The binder covers a surface made largely of loops on the target, an AbiEi antitoxin and transcriptional regulator of a type IV toxin-antitoxin system from Micrococcales. Phenylalanine, isoleucine and proline side chains form a hydrophobic patch there, bordered by polar and acidic groups.

Target sequence: MTVLTLDSARAAGLRKEEVYRMVEAGELERIGRGVYIRPGQVDPFLASLAGATAVKPMATMCLTSALVHHGLSDEIPFDTDVALPRGTRFPAGFEHVRWHSFDPSTFTAGRRRLAHDLELWVYSAERTIVDAYRLAHREGVDQAHEALRRWVRTPGNSPASLLRTAALFPRSVTTIRETLQVLL

Starting minibinder, 64 residues: MKKKKKKKILEKILLIFLEQFAKSGKGNPDDKAIKFVKKVLKKFPDMSSTRAYYFFFALMKKYQ

Initially, the binder's third helix lays Tyr53, Tyr54, Phe55, Phe57, Ala58 and Leu59 across target Pro44, Phe45, Ile76 and Phe78. Its second helix also meets Phe78, while binder Ser48, Ser49 and Thr50 hydrogen-bond to target Glu29. All structures and outcomes here are computed, with no laboratory measurement. Each trial modifies the running best, beginning with this design.

## Trial 1

The modeled complex suggests that Phe44→Asn + Phe55→Val + Phe57→Tyr greatly loosens binding versus the running best. Binder Phe44 and Phe55 originally touch target Phe78, with Phe55 also reaching Ile76, while Phe57 rests on target Phe45. The variant cannot be placed reliably. Lost aromatic packing is a plausible cause, but no single swap can be blamed.

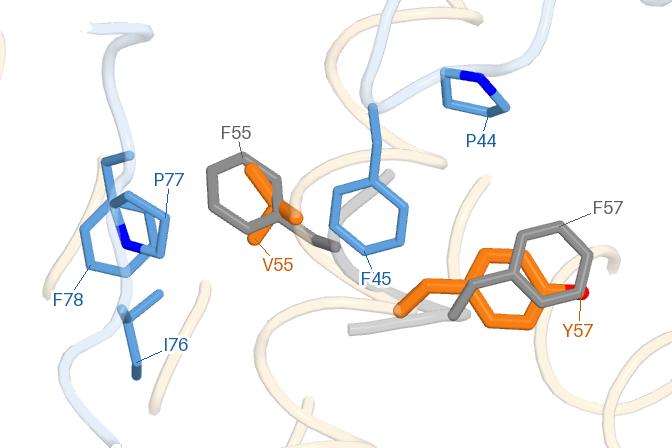
Phe55→Val and Phe57→Tyr near target Phe45, Ile76 and Phe78, with old side chains gray, new ones orange and target residues blue. These views use one predicted model apiece and draw its polar contacts as dashes; the text counts only contacts that most of the models share.

## Trial 2

For Ala58→Asn, the predicted outcome is a large loss of affinity. The alanine methyl sits against target Phe45 and Ile76. No dependable pose emerges for the variant, but a larger, polar amide probably suits this oily spot poorly.

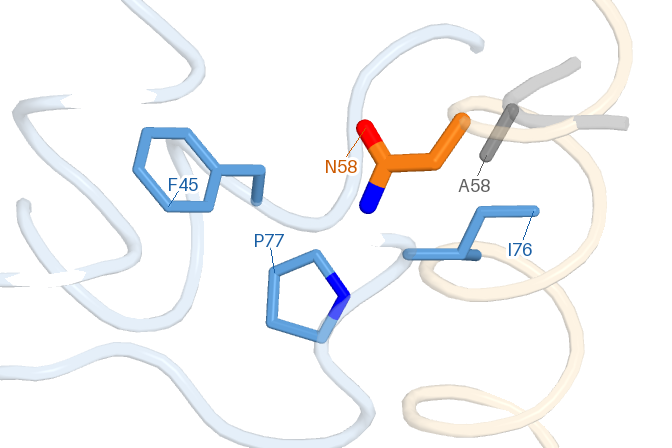
Ala58→Asn beside target Phe45, Ile76 and Pro77.

## Trial 3

Under Tyr54→Arg, predicted affinity moves downward. Tyrosine lies against target Pro44, Phe45 and Ile76 and hydrogen-bonds to the Pro77 backbone. Arginine keeps that bond and adds others to Thr80 and the Phe45 and Asp79 backbones, but leaves Ile76. The added bonds may not repay the cost of replacing a ring with a partly buried charge.

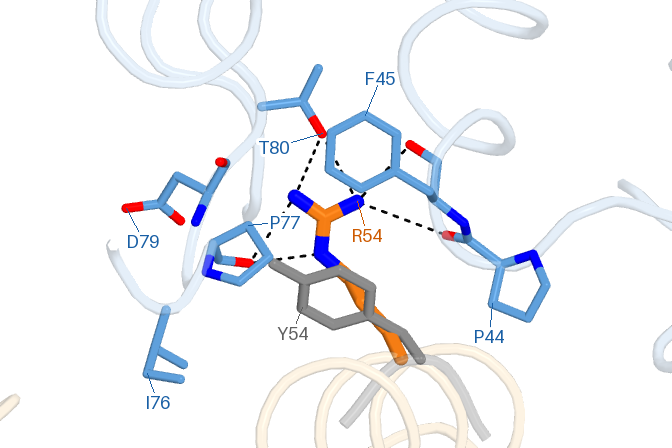
Tyr54→Arg among target Pro44, Phe45, Ile76, Pro77, Asp79 and Thr80.

## Trial 4

The computed binding outlook for Ser48→Thr is likely neutral. Both versions of this loop residue touch and hydrogen-bond to target Glu29, so the extra methyl appears to add little. Serine stays.

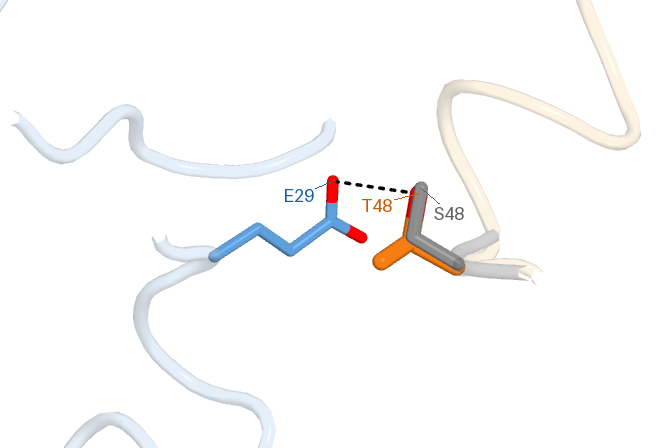
Ser48→Thr next to target Glu29.

## Trial 5

The modeled complex suggests that Lys39→Val + Phe44→Tyr + Phe55→Leu leaves binding about the same. Binder positions 39 and 44 lose steady contact with target Phe78, while Leu55 keeps Phe78 but gives up Ile76. Elsewhere, binder Leu10 reaches Phe78, and Lys6 and Arg51 form salt bridges with target Asp79, perhaps compensating. The starting design remains the running best.

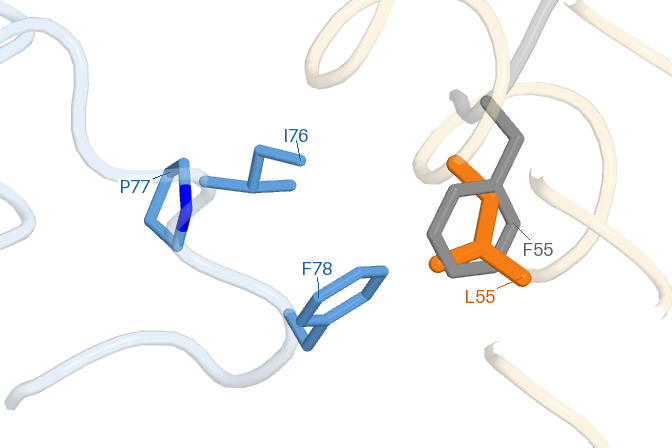
Phe55→Leu beside target Ile76, Pro77 and Phe78.

## Trial 6

For Met47→Val, the prediction is a gain of affinity. Neither side chain makes steady target contact from this loop before the third helix, so the effect seems indirect. First-helix Lys6 and Ile9 now meet target Phe78 as second-helix Phe36 and Lys39 let go, and Lys6 forms a salt bridge with target Asp79. The shorter, branched valine may shift how the helices sit. This variant becomes the running best.

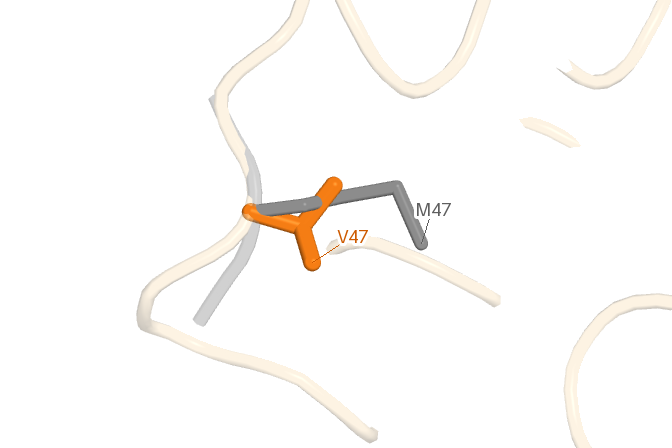
Met47→Val, with no target residue near enough to draw.

## Trial 7

Under Tyr54→Trp + Leu59→Met + Lys62→Gln, expected affinity falls. All three lie in the third helix. Tryptophan covers the hydrophobic patch but lacks tyrosine's hydrogen bond to the target Pro77 backbone. Met59 preserves contact with target Ile76, whereas Gln62 only grazes it, and binder Phe57 leaves target Phe45. The missing bond may matter, though the swaps are not separated.

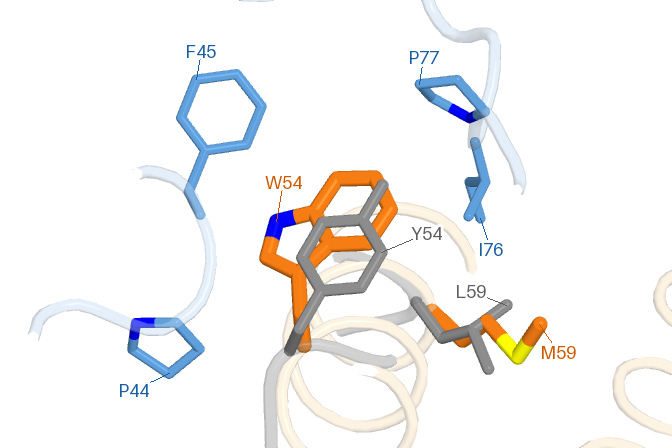
Tyr54→Trp and Leu59→Met near target Pro44, Phe45, Ile76 and Pro77.

## Trial 8

The computed binding outlook for Tyr53→Gln + Tyr54→Phe + Ala58→Met is strongly negative. The swaps remove a ring from target Pro44, delete the hydroxyl that bonds to Pro77, and add bulk beside Phe45 and Ile76. Each could hurt, but the variant's placement is too uncertain to show new contacts.

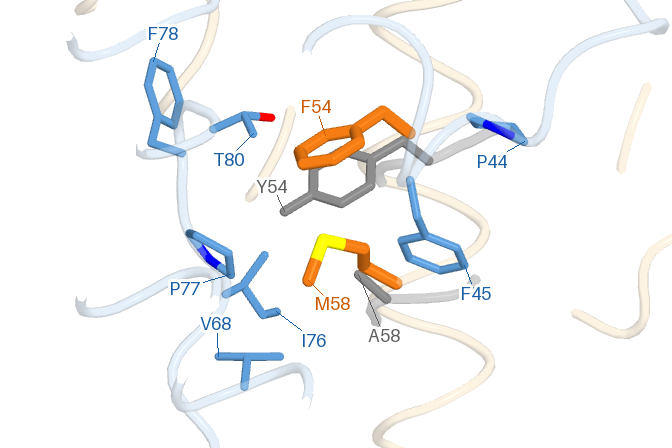
Tyr54→Phe and Ala58→Met near target Pro44, Phe45, Ile76 and Pro77.

## Trial 9

The modeled complex suggests that Arg51→Asn + Tyr54→Lys + Ala58→Leu loosens binding sharply. Asn51 retains hydrogen bonds to target His96 and the Phe78 backbone, Lys54 keeps tyrosine's partners, and Leu58 still meets target Phe45 and Ile76. These contacts alone do not explain the drop. A charge on the hydrophobic patch may contribute, as may contacts lost between other binder residues and target Glu29 and Phe45.

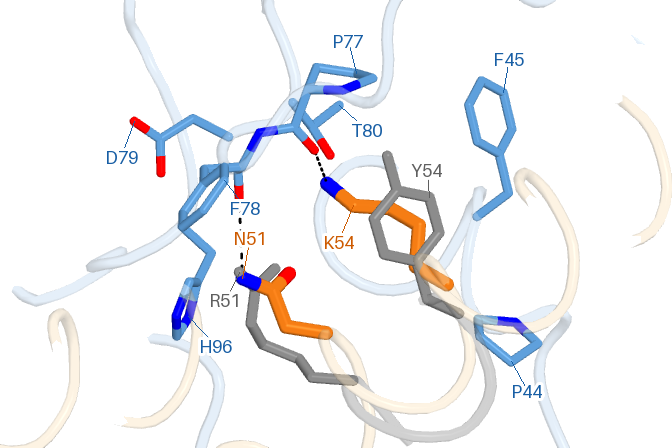
Tyr54→Lys and Arg51→Asn among target Pro44, Phe45, Pro77, Phe78 and His96.

## Trial 10

For Ile9→Thr + Leu14→Gln + Ser49→Tyr, the predicted outcome is a gain of affinity. At the start of the third helix, position 49 trades a backbone hydrogen bond to target Glu29 for packing against Pro39, and aromatic rings often pair well with proline. In the first helix, Thr9 still touches target Phe78, and position 14 still has no steady target contact. Binder Leu10 also gains target Ile76, and binder Ser48 bonds to His96. Tyr49 is a plausible contributor, but it is not tested alone. All three swaps join Val47 in the running best.

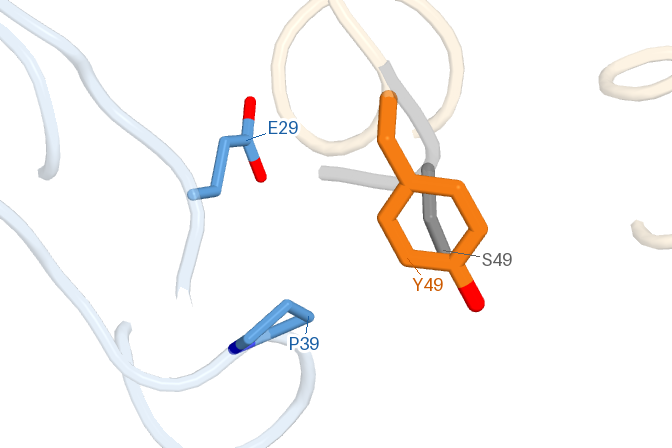
Ser49→Tyr beside target Glu29 and Pro39.

## Trial 11

Under Tyr54→Arg, the predicted affinity of this newer binder drops steeply. Tyrosine spans target Pro44, Phe45 and Ile76 while bonding to Pro77, and the arginine variant has no trustworthy pose. As in trial 3, the site seems to prefer a neutral ring with a polar tip.

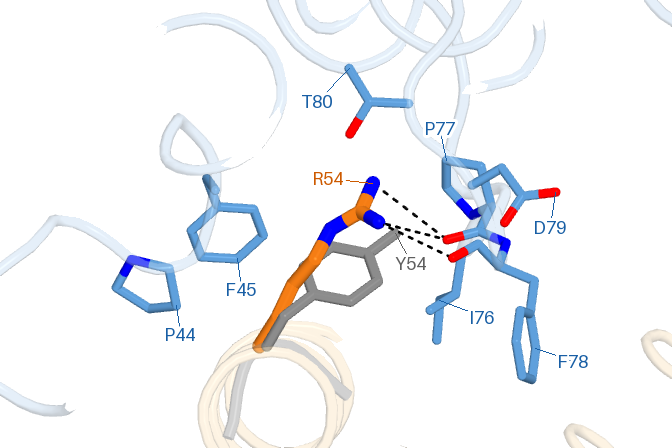
Tyr54→Arg near target Pro44, Phe45, Ile76, Pro77 and Phe78.

## Trial 12

The modeled binding outlook for Tyr54→Arg + Phe55→Leu + Ala58→Asn is strongly negative. Positions 54 and 55 both lose target Ile76, and position 58 loses Phe45. Arg54 bonds to the target backbone at Pro77 and Phe78, which apparently cannot offset the thinner hydrophobic cover.

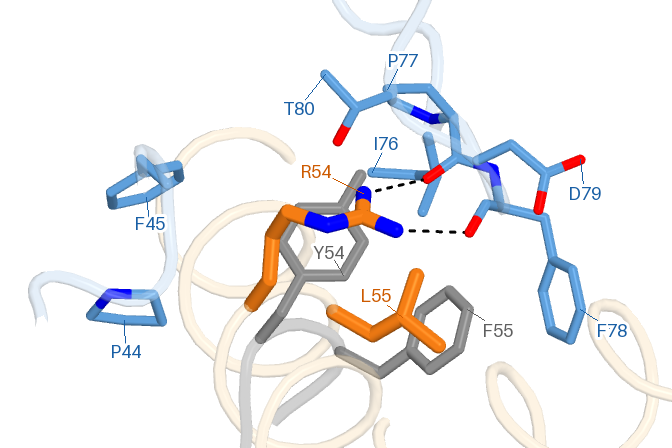
Tyr54→Arg and Phe55→Leu among target Phe45, Ile76, Pro77 and Phe78.

## Trial 13

The modeled complex suggests that Arg51→Ala loosens binding. From the third helix, arginine hydrogen-bonds to target Thr80 and the Pro77 and Phe78 backbones, and lies against Asp79 and His96. Alanine keeps only the His96 contact. The long hydrogen-bond donor probably helps fasten the helix to this polar edge.

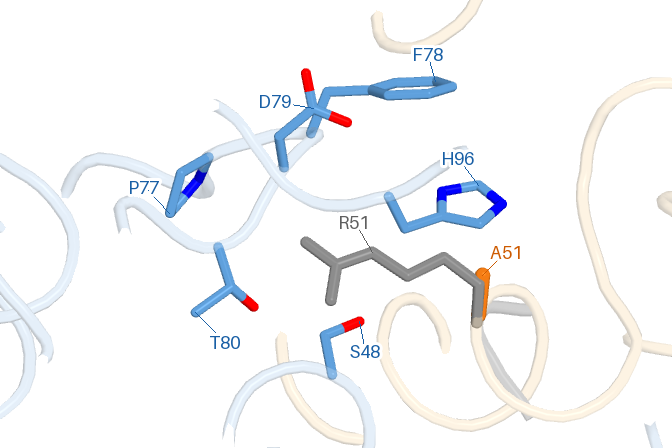
Arg51→Ala near target Pro77, Phe78, Asp79, Thr80 and His96.

## Trial 14

For Phe55→Leu, the prediction is a large loss of affinity. Phenylalanine bridges target Ile76 and Phe78, while leucine reaches only Phe78. Binder Arg51 also loses its bond to target Pro77, and Tyr53 leaves Pro44. The same swap is tolerated in trial 5, with different companions and an earlier design, so its cost appears to depend on context.

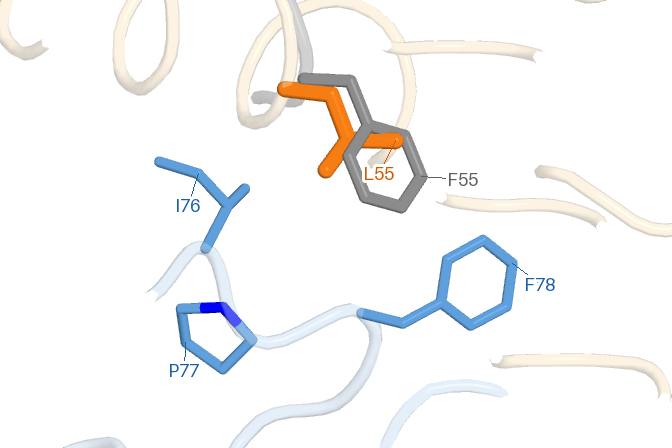
Phe55→Leu next to target Ile76, Pro77 and Phe78.

## Trial 15

Under Arg51→Asn + Tyr54→Arg + Ala58→Asn, computed affinity moves downward. Asn51 bonds to target Phe78 and His96 but no longer to Pro77 or Thr80. Arg54 loses Ile76, while Asn58 keeps alanine's neighbors. The lost contacts may account for the decline, but do not explain why it is milder than with Tyr54→Arg alone in trial 11.

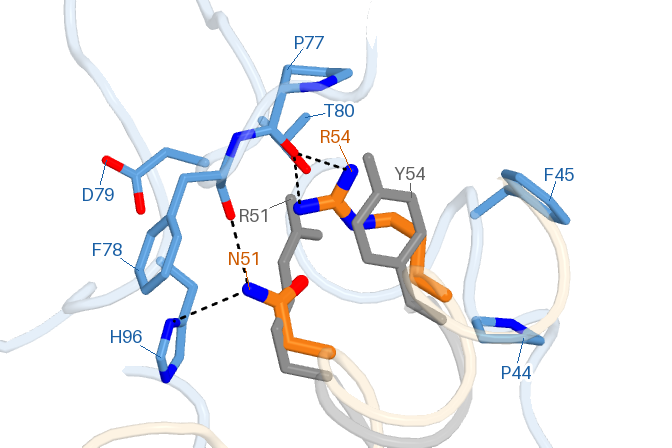
Tyr54→Arg and Arg51→Asn among target Phe45, Pro77, Phe78, Thr80 and His96.

## The overall best

The best design comes from trial 10 and carries Ile9→Thr + Leu14→Gln + Met47→Val + Ser49→Tyr. Its interface is confidently modeled, and its predicted binding is far better than that of the start.

Final sequence: MKKKKKKKTLEKIQLIFLEQFAKSGKGNPDDKAIKFVKKVLKKFPDVSYTRAYYFFFALMKKYQ

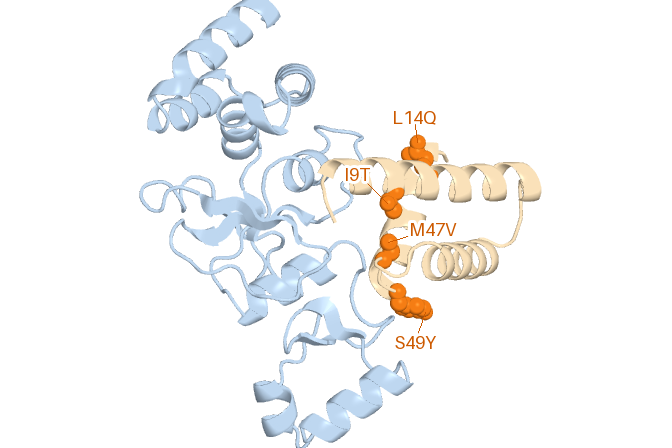
The final complex, with the target pale blue, the binder pale orange and side chains that differ from the start as orange spheres.

## What this target wants

The predictions favor a helix that covers target Pro44, Phe45, Ile76 and Phe78 with aromatic side chains while hydrogen-bonding to the adjacent loop backbone. Binder Tyr54 does both, and every variant replacing it fares worse, although only arginine is tested alone. Phe55 is preferred for spanning Ile76 and Phe78, a small nonpolar Ala58 for sitting against Phe45 and Ile76, and Arg51 for reaching the backbone and Thr80.

At the rim, either serine or threonine at binder position 48 serves target Glu29. The predictions also favor Val47, which makes no steady target contact, and Tyr49 against target Pro39 in combination with Thr9 and Gln14. They argue against a positive charge at position 54, an amide at 58, truncation at 51 and, in the final design, leucine at 55. Extra hydrogen bonds appear to be a poor trade for aromatic packing on this patch.